# Designing a nanobody against Csm2

The target is the CRISPR system Cms protein Csm2 from Eubacteriales.

Target sequence: MKLTEENYVEIAEQVIKKLHEEKNQKGQPIGIVTTSKIRNLLSMTANIYNDVVNTKSEHLSNEVIGRINYLKLRFVYEAGREQKVKRLVETAQILQCLDAIKGSRSQYILFSRYMEALVAYRKFYEKDE

Starting nanobody, numbered sequentially along the chain: QVQLVESGGGSVQPGESLRLSCQASGRLSRFLYMAWYRQAPGKQRELVARIAITGGTEYGDSAWGRFTISRDNTRNTVYLQMTSLNVEDTAVYYCNGEALLRGSRRGSKSYWGRGTQVTVSS

Predicted starting complex, target first:
Amino acid sequence: MKLTEENYVEIAEQVIKKLHEEKNQKGQPIGIVTTSKIRNLLSMTANIYNDVVNTKSEHLSNEVIGRINYLKLRFVYEAGREQKVKRLVETAQILQCLDAIKGSRSQYILFSRYMEALVAYRKFYEKDE
Amino acid sequence: QVQLVESGGGSVQPGESLRLSCQASGRLSRFLYMAWYRQAPGKQRELVARIAITGGTEYGDSAWGRFTISRDNTRNTVYLQMTSLNVEDTAVYYCNGEALLRGSRRGSKSYWGRGTQVTVSS
């Protein structure tokens, strides 16, 4: 999935709404991974984000690309440890978004903003307000 | 309705420091980002610093290494600590926030303060 400036906020809300509304075979809400856990996933992207925004080149360095590839493995690992993380990763198409970056500075920045929007909408829809 | 109110601007000499504050009023807890922009006479408005709801920060080229953005969630306030100021930092500094909309195809709405003047002169 390729994110755009025009679509990433709306897509993030649609993902969270779907996760919020999903129910198991017994008709019970499955729930969304906790805010604490989704923040931990976001923190994995934040260190790379700070380096990327301070780079002027649209083509990311091989070092940064390698860190993004490792980030993908970390998402796979966390999804394998917890079913709610797997549901988030799959529904948000996080691995597909990461693959679509292809060394583009602007695409990594959009991915990071998409992750932030997912966290924000999770807080928006979960038992508050 | 959300209001963003800047404060802390003023006149300083080169090399001095200044801290800007932006207090958000109304129902505020849903900003995706809060940011500082600036605009010098005859120039385009440029990003100075941005802080996401999750704490992630982004700095514009002019701010790198000299300015720090921070957020006090209990006071709904965002700060811009500016150090090593020079005459090129003279501008109107604007607070900006992007609030999330629930169930809207727009997804978000941008709010702007009226700005606070920073003047650096010897």
């Amino acid at each position: 999935m390729k994110l755009t400036e025009e679509n990433y906020v709306e897509i993030a809300e649609q993902v969270i709404k779907k996760l919020h509304e999903e129910k198991n075979q017994k008709g019970q809400p499955i729930g969304i991974v906790t805010t604490s856990k989704i923040r931990n996933l976001l923190s994995m992207t934040a260190n790379i984000y700070n380096d990327v925004v301070n780079t002027k080149s649209e083509h990311l360095s091989n070092e940064v690309i390698g860190r993004i590839n490792y980030l993908k493995l970390r998402f796979v690992y966390e999804a394998g440890r917890e079913q709610k993380v797997k549901r988030l990763v799959e529904t948000a198409q996080i691995l597909q978004c990461l693959d679509a970056i292809k060394g583009s500075r602007s695409q990594y920045i959009l991915f990071s903003r998409y992750m932030e929007a997912l966290v924000a909408y999770r807080k928006f829809y979960e038992k508050d307000e | 309705q959300v209001q963003l109110v800047e404060s802390g601007g003023g006149s300083v000499q080169p090399g001095e420091s200044l801290r800007l504050s932006c207090q958000a009023s109304g129902r505020l807890s849903r900003f995706l980002y809060m940011a500082w922009y600036r605009q010098a006479p005859g120039k385009q408005r440029e990003l100075v610093a941005r802080i996401a709801i999750t704490g992630g920060t982004e700095y514009g080229d002019s701010a790198w290494g000299r300015f720090t953005i921070s957020r006090d969630n209990t006071r709904n306030t965002v700060y811009l600590q500016m150090t090593s100021l020079n005459v090129e930092d003279t501008a109107v500094y604007y607070c900006n926030g992007e609030a999330l909309l629930r169930g809207s195809r727009r997804g978000s709405k941008s709010y702007w303060g009226r700005g606070t003047q920073v003047t650096v002169s010897s």

All structures and binding outcomes here are computed predictions, and none has been measured.

## Step 1: R102N and G107P

Problem: Would the R102N, G107P variant be predicted to bind less well than the starting design?

Solution: Yes, less well, so the start remains the running best. In the binder's CDR3, Arg102 lies against target Phe124 and Tyr125, and Gly107 makes a backbone hydrogen bond to target Tyr121. The variant cannot be placed reliably, but the shorter asparagine may cover those rings poorly.

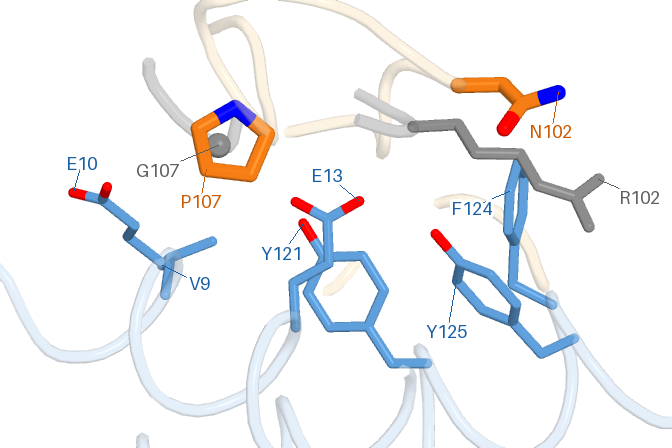
G107P and R102N near target Tyr121, Phe124 and Tyr125, with old side chains gray, new ones orange and target residues blue. These views use one predicted model apiece and draw its polar contacts as dashes; the text counts only contacts that most of the models share.

## Step 2: A52L, R102P, R105K and R106K

Problem: Only predicted gains in binding earn a place. Does this set qualify?

Solution: It doesn't; predicted binding goes down. Binder Ala52 (CDR2) and Arg105 (CDR3) only graze the target, and Arg106 has no lasting contact. Losing Arg102 beside the target's aromatic rings is a plausible cost, though the variant's position is too uncertain to tell.

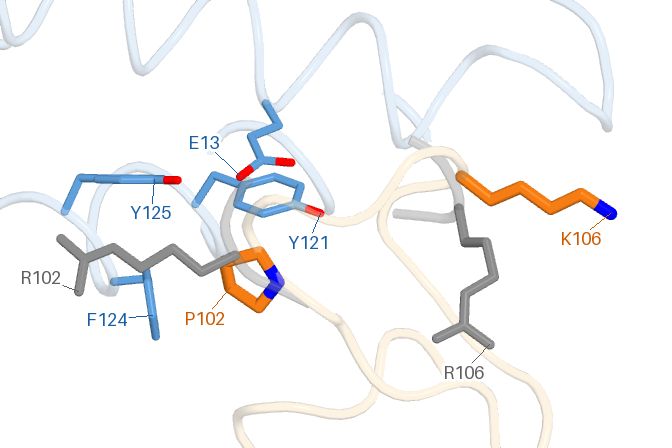
R102P and R106K, with target Tyr121, Phe124 and Tyr125.

## Step 3: A52Y, I53F, L101R and G107P

Problem: Would this variant be expected to outcompete the running best?

Solution: Yes, plausibly it would, and all four replacements carry forward. In CDR2, slight touches become real packing: binder Tyr52 meets target Glu116, and Phe53 meets Ala120 and Lys123. In CDR3, Arg101 and Pro107 keep the backbone bonds to target Tyr121, and the proline adds contact with Val9 and Glu10. Binder Arg30 leaves target Phe124. Larger rings probably fill empty space, but no single replacement can take the credit.

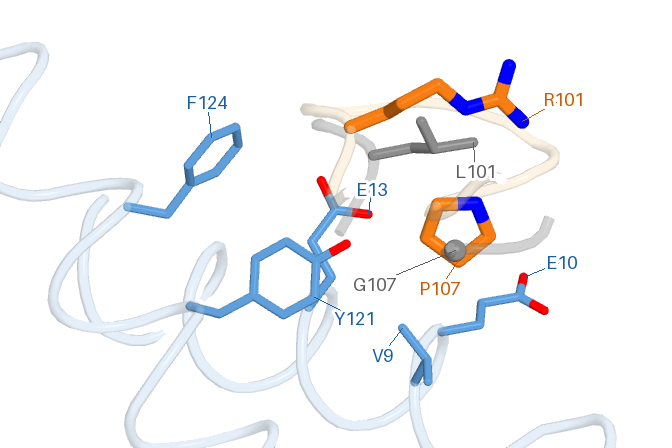
G107P and L101R, with target Val9, Glu10 and Tyr121.

## Step 4: L32G and R101K

Problem: Are L32G and R101K a predicted gain, loss or wash?

Solution: A large loss, with no dependable binding geometry. Binder Leu32 in CDR1 rests on target Glu116 and Ala117, and glycine has no side chain to offer them. Lysine keeps the charge at binder position 101, so the missing leucine is the likelier suspect.

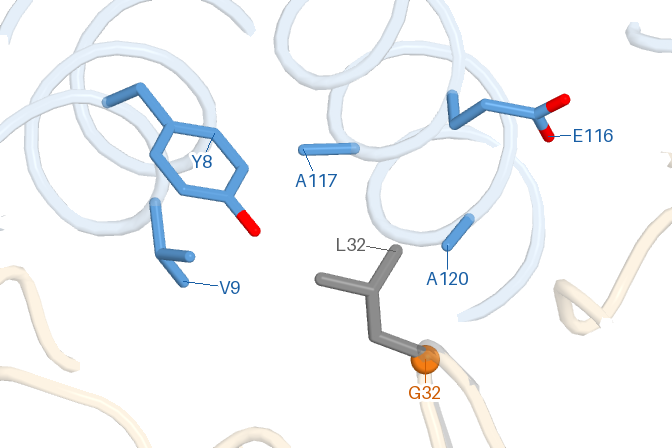
L32G laid onto the earlier design's pose, with target Glu116 and Ala117.

## Step 5: Y52F, R101L, R102I and P107G

Problem: Is this variant predicted to bind more strongly?

Solution: No, it appears to bind far more weakly, and its placement is unclear. In the running best, binder Arg102 covers target Phe124 and Tyr125, hydrogen-bonds to the Phe124 backbone and forms a salt bridge with Asp128. Isoleucine's side chain can make neither polar link. The hydroxyl of binder Tyr52, the charge of Arg101 and the ring of Pro107 also go, so blame is hard to assign.

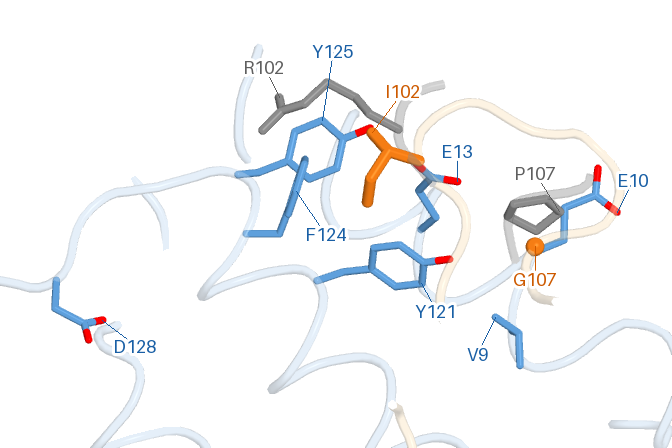
R102I and P107G, with target Val9, Phe124, Tyr125 and Asp128.

## Step 6: T54L and E58A

Problem: Would this CDR2 variant be predicted to bind less well than the running best?

Solution: Yes, far less well. Binder Thr54 hydrogen-bonds to target Glu116 beside Leu42 and Val119, while binder Glu58 forms a salt bridge with target Arg113. No trustworthy complex emerges, but leucine and alanine can supply neither polar interaction, which may explain the drop.

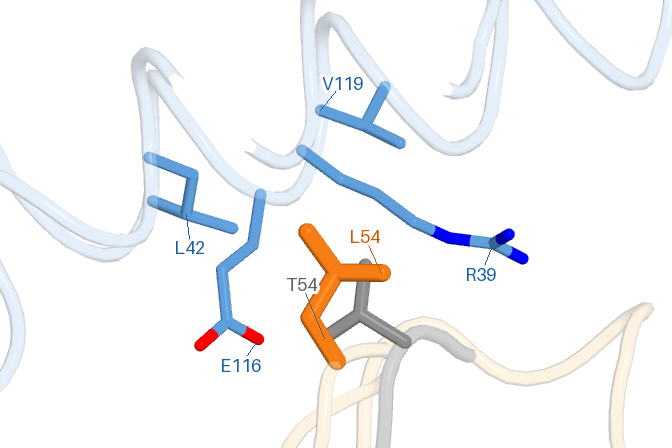
T54L, with target Leu42, Glu116 and Val119.

## Step 7: Y52T and L100F

Problem: Do Y52T and L100F qualify as a predicted improvement?

Solution: They don't; predicted binding falls sharply and the arrangement becomes uncertain. Binder Leu100 in CDR3 nestles among target Ala120, Tyr121 and Phe124, where a rigid phenylalanine may not fit. Threonine may also be too short to replace binder Tyr52 against target Glu116.

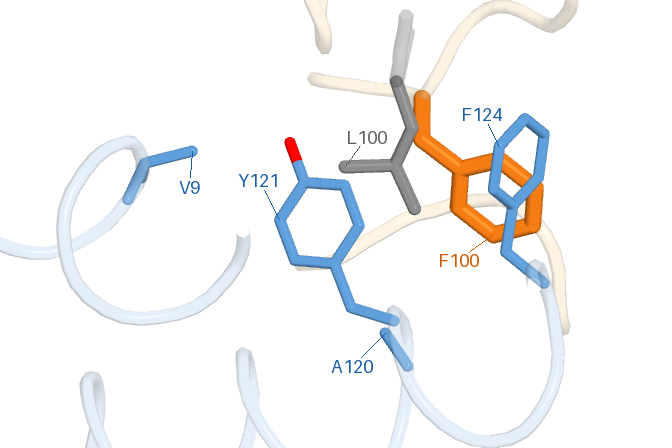
L100F, with target Ala120, Tyr121 and Phe124.

## Step 8: Y52L, T54S, R101Y and R105K

Problem: Would this variant be expected to beat the running best to the target?

Solution: No, plausibly it would lose. The binder gives up the Tyr52 ring at target Glu116, trims neighboring Thr54, and alters Arg101, whose backbone bonds to target Tyr121. Binder Arg105 has no regular partner. Without a reliable model of the complex, the cause stays open.

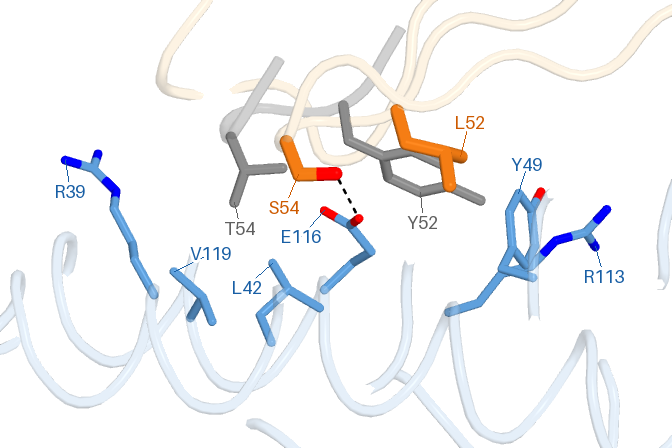
T54S and Y52L, with target Leu42, Glu116 and Val119.

## Step 9: T54S and R106K

Problem: A quick check on T54S and R106K: predicted gain, loss or wash?

Solution: A gain, and both join the running best. Binder Ser54 keeps the hydrogen bond to target Glu116 while shedding threonine's packing against Leu42, Glu116 and Val119. Binder position 106 stays clear of the target. The contacts don't explain the gain, though they suggest the hydroxyl matters more than the methyl group.

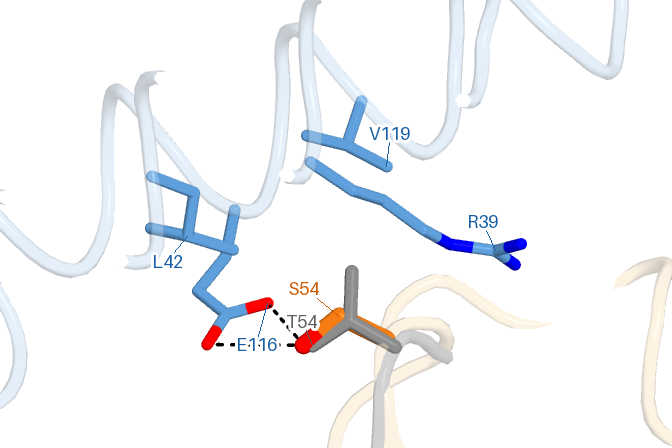
T54S, with target Arg39, Leu42, Glu116 and Val119.

## Step 10: Y52D, F53L, L100P and P107W

Problem: Is stronger binding predicted for this variant?

Solution: No, it appears much weaker, with no settled orientation. Aspartate at binder position 52 could repel target Glu116. Binder Phe53 loses the ring that covers target Val119, Ala120 and Lys123. Proline at 100 may distort CDR3, and tryptophan at 107 may crowd target Val9, Glu10 and Glu13.

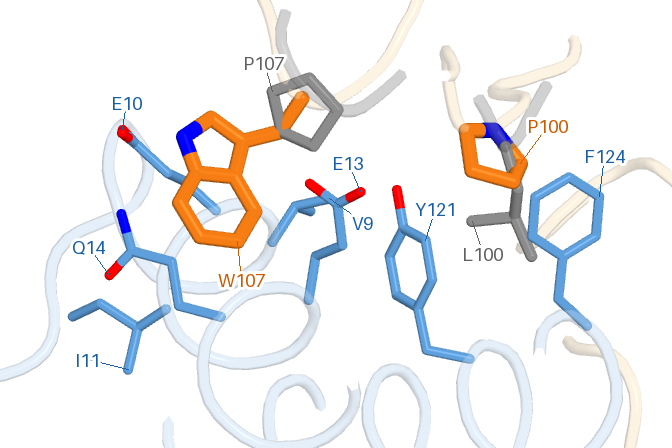
P107W and L100P laid onto the earlier design's pose, with target Val9, Glu10, Glu13 and Tyr121.

## Step 11: S54T and R102P

Problem: Would the S54T, R102P variant be expected to bind less well?

Solution: Yes, less well. Binder Thr54 keeps the bond to target Glu116 and regains packing there and at Val119. Binder Pro102 still touches target Phe124 and Tyr125, but lacks the hydrogen bond that Arg102 makes to His20 in the running best. Either that loss or the returning methyl group could be responsible.

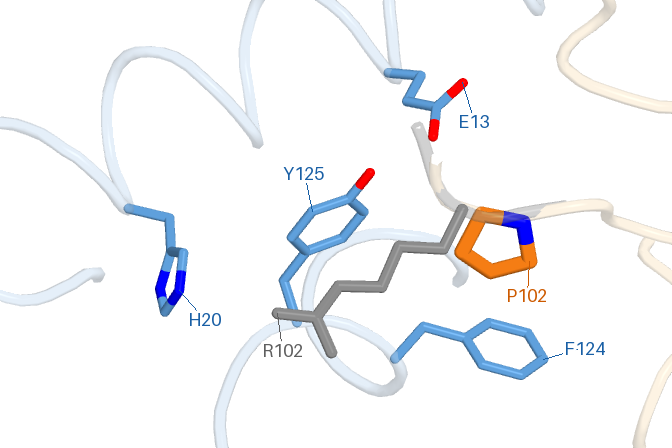
R102P, with target His20, Phe124 and Tyr125.

## Step 12: Y52R and L100F

Problem: If only a predicted gain will do, do Y52R and L100F qualify?

Solution: They don't; predicted binding drops steeply, leaving no credible docking. Arginine at binder position 52 might pair with target Glu116, but target Arg113 is also nearby. As in step 7, L100F accompanies a large loss, which hints at a poor fit, although Tyr52 is replaced both times.

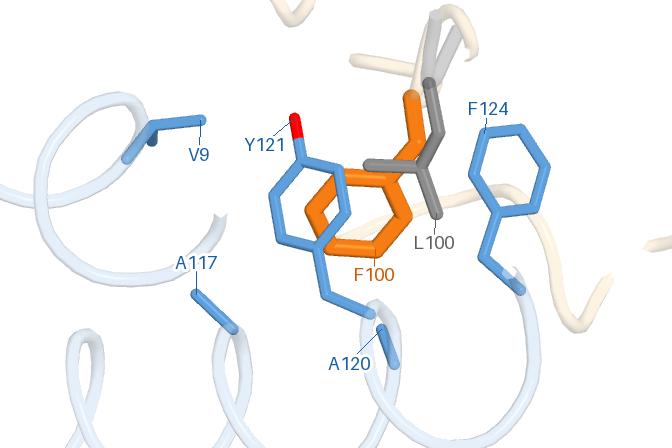
L100F, with target Ala117, Ala120, Tyr121 and Phe124.

## Step 13: R101L and P107G

Problem: Would restoring these two starting residues be expected to outcompete the running best?

Solution: No, plausibly it would lose. Binder Leu101 gains a backbone bond to target Tyr121, and Ser54 gains one to Glu116. Gly107 keeps its own bond to Tyr121 but lacks proline's packing against target Val9, Glu10 and Glu13. That packing, proline's stiffness or arginine's charge near Glu13 may outweigh the added bonds.

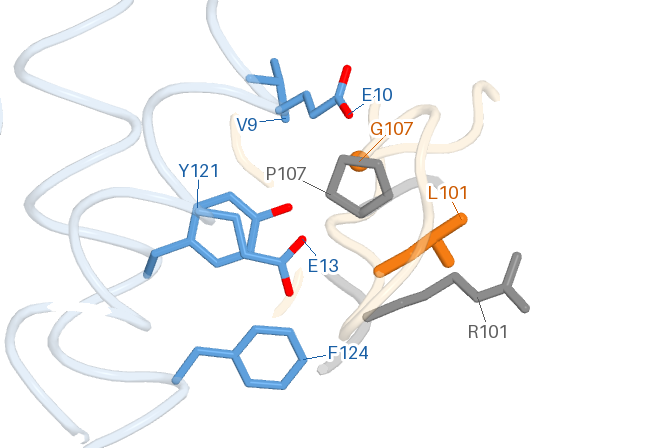
P107G and R101L, with target Val9, Glu10, Glu13 and Tyr121.

## Step 14: F53Y and E98L

Problem: Do F53Y and E98L compute as a gain, a loss or a wash?

Solution: A large gain, and both carry forward. Binder Tyr53 keeps phenylalanine's contacts with target Val119, Ala120 and Lys123. In CDR3, Glu98 has no stable partner, whereas Leu98 meets target Val9. Binder Ser54 gains a backbone bond to target Arg39, while Leu32 leaves Glu116 and Pro107 leaves Val9. Swapping an acid for a hydrophobic residue near the target's acidic Glu10 and Glu13 plausibly helps, though neither replacement is tested alone.

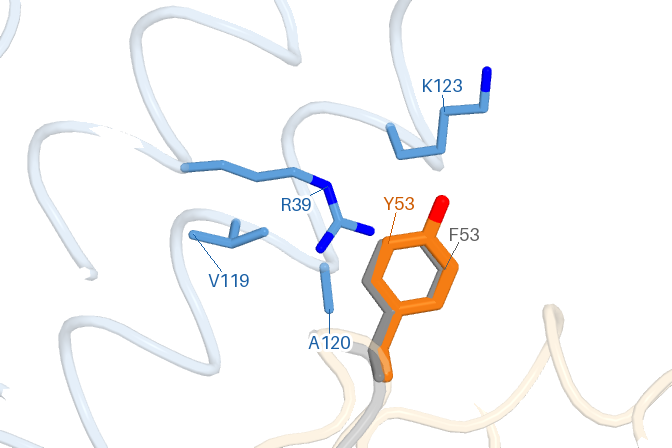
F53Y, with target Arg39, Val119, Ala120 and Lys123.

## Step 15: L32H and P107S

Problem: Is this variant predicted to hold the target more tightly?

Solution: No, it appears weaker. Binder His32 keeps leucine's contact with target Ala117, reaches Glu116, and both touches and hydrogen-bonds to Tyr8. Binder Ser107 adds contact with target Val9 and a hydrogen bond to Glu13, and Arg101 regains its backbone bond to Tyr121. These richer contacts don't explain the decline. Burying polar groups or loosening the loop may cost more than they return.

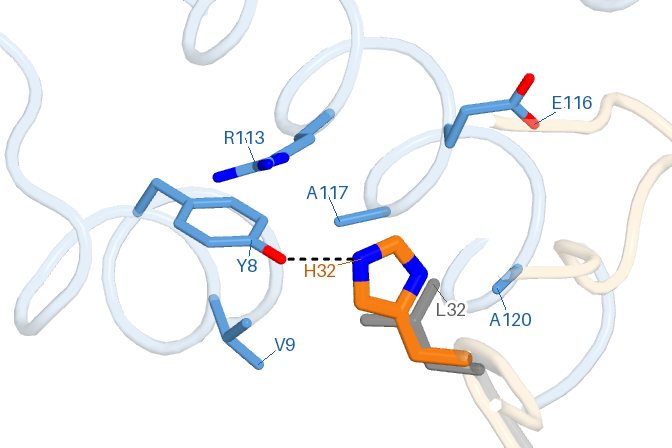
L32H, with target Tyr8, Glu116 and Ala117.

## Step 16: Y52L, Y53F, R101V and R102P

Problem: Would this variant be predicted to bind less well than the running best?

Solution: Yes, far less well. Binder Leu52 still meets target Glu116, but Phe53 retains only Ala120, and Val101 merely brushes Glu13. Binder Pro102 stays against target Phe124 and Tyr125 without arginine's hydrogen bond to the Tyr125 backbone. Binder Ser54 loses target Arg39, while Leu32 picks up Tyr8. Both CDR2 and CDR3 seem to loosen their hold.

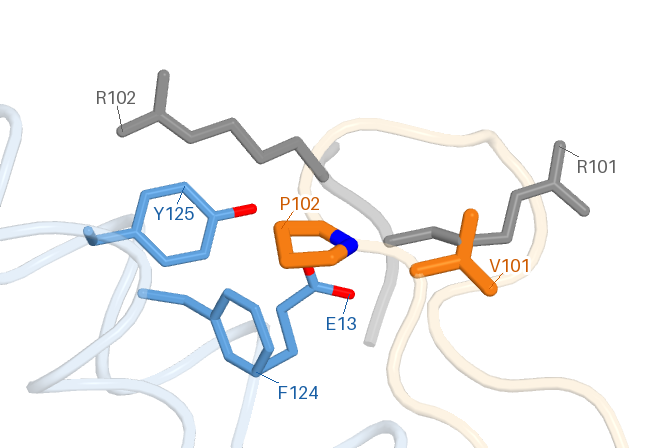
R102P and R101V, with target Glu13, Phe124 and Tyr125.

## Step 17: Y33R and Y52H

Problem: Do Y33R and Y52H qualify as improving predicted binding?

Solution: They don't; predicted binding goes far down. Binder position 33 in CDR1 only skims target Tyr8 either way. Binder His52 leaves target Glu116 to touch and hydrogen-bond to Arg113. Binder Tyr53 loses target Lys123, and Ser54 trades Arg39 for further contact with Glu116. CDR2 appears to shift unfavorably, even though binder Arg50 escapes the like charge of target Arg113 and Pro107 regains Val9.

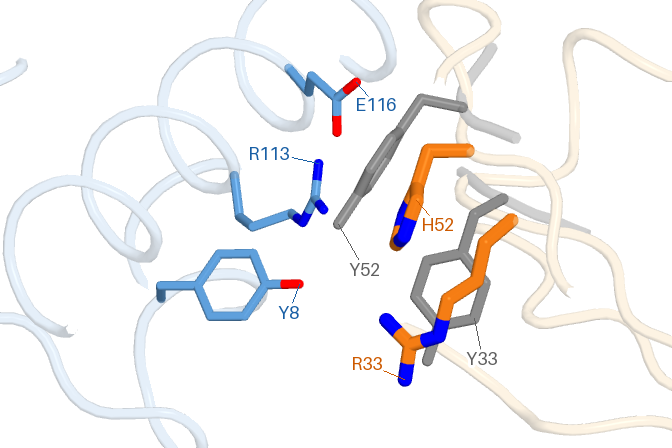
Y52H and Y33R, with target Tyr8, Arg113 and Glu116.

## What this target wants

The best design comes from step 14 and is predicted to bind far better than the start. It carries A52Y, I53Y, T54S, E98L, L101R, R106K and G107P, and its interface is modelled with confidence.

Final sequence: QVQLVESGGGSVQPGESLRLSCQASGRLSRFLYMAWYRQAPGKQRELVARIYYSGGTEYGDSAWGRFTISRDNTRNTVYLQMTSLNVEDTAVYYCNGLALRRGSRKPSKSYWGRGTQVTVSS

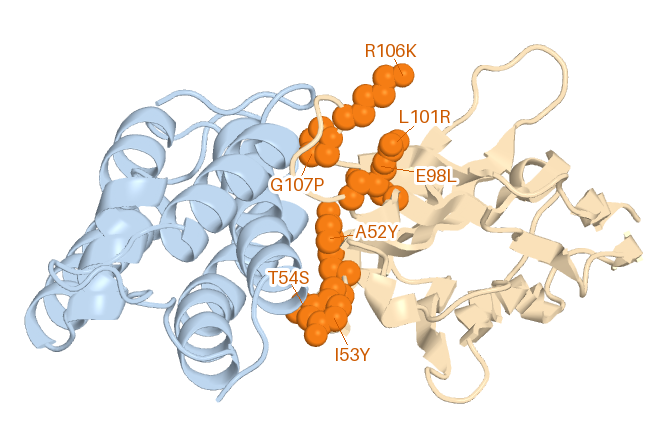
The final complex, with the target pale blue, the binder pale orange and side chains that differ from the start as orange spheres.

Because replacements always come in groups, preferences at single positions are inferences. Along the target helix spanning Arg113 to Phe124, the predictions favor tyrosines at binder positions 52 and 53, against Glu116 and against Val119, Ala120 and Lys123. They also favor a small hydroxyl at 54 for Glu116, an acid at 58 for Arg113, and leucines at 32 and 100, against Ala117 and against Ala120, Tyr121 and Phe124.

Elsewhere in CDR3, they favor leucine at 98 for target Val9, and proline at 107 beside Glu10 and Glu13 with its backbone bonded to Tyr121. Arginine at 102 offers both packing and hydrogen bonding around target Phe124 and Tyr125.

The predictions argue against replacing binder Tyr52 or Arg102, enlarging Leu100, stripping the polar groups from positions 54 and 58, or trading Leu32 and Pro107 for glycine or polar residues, even when that adds hydrogen bonds.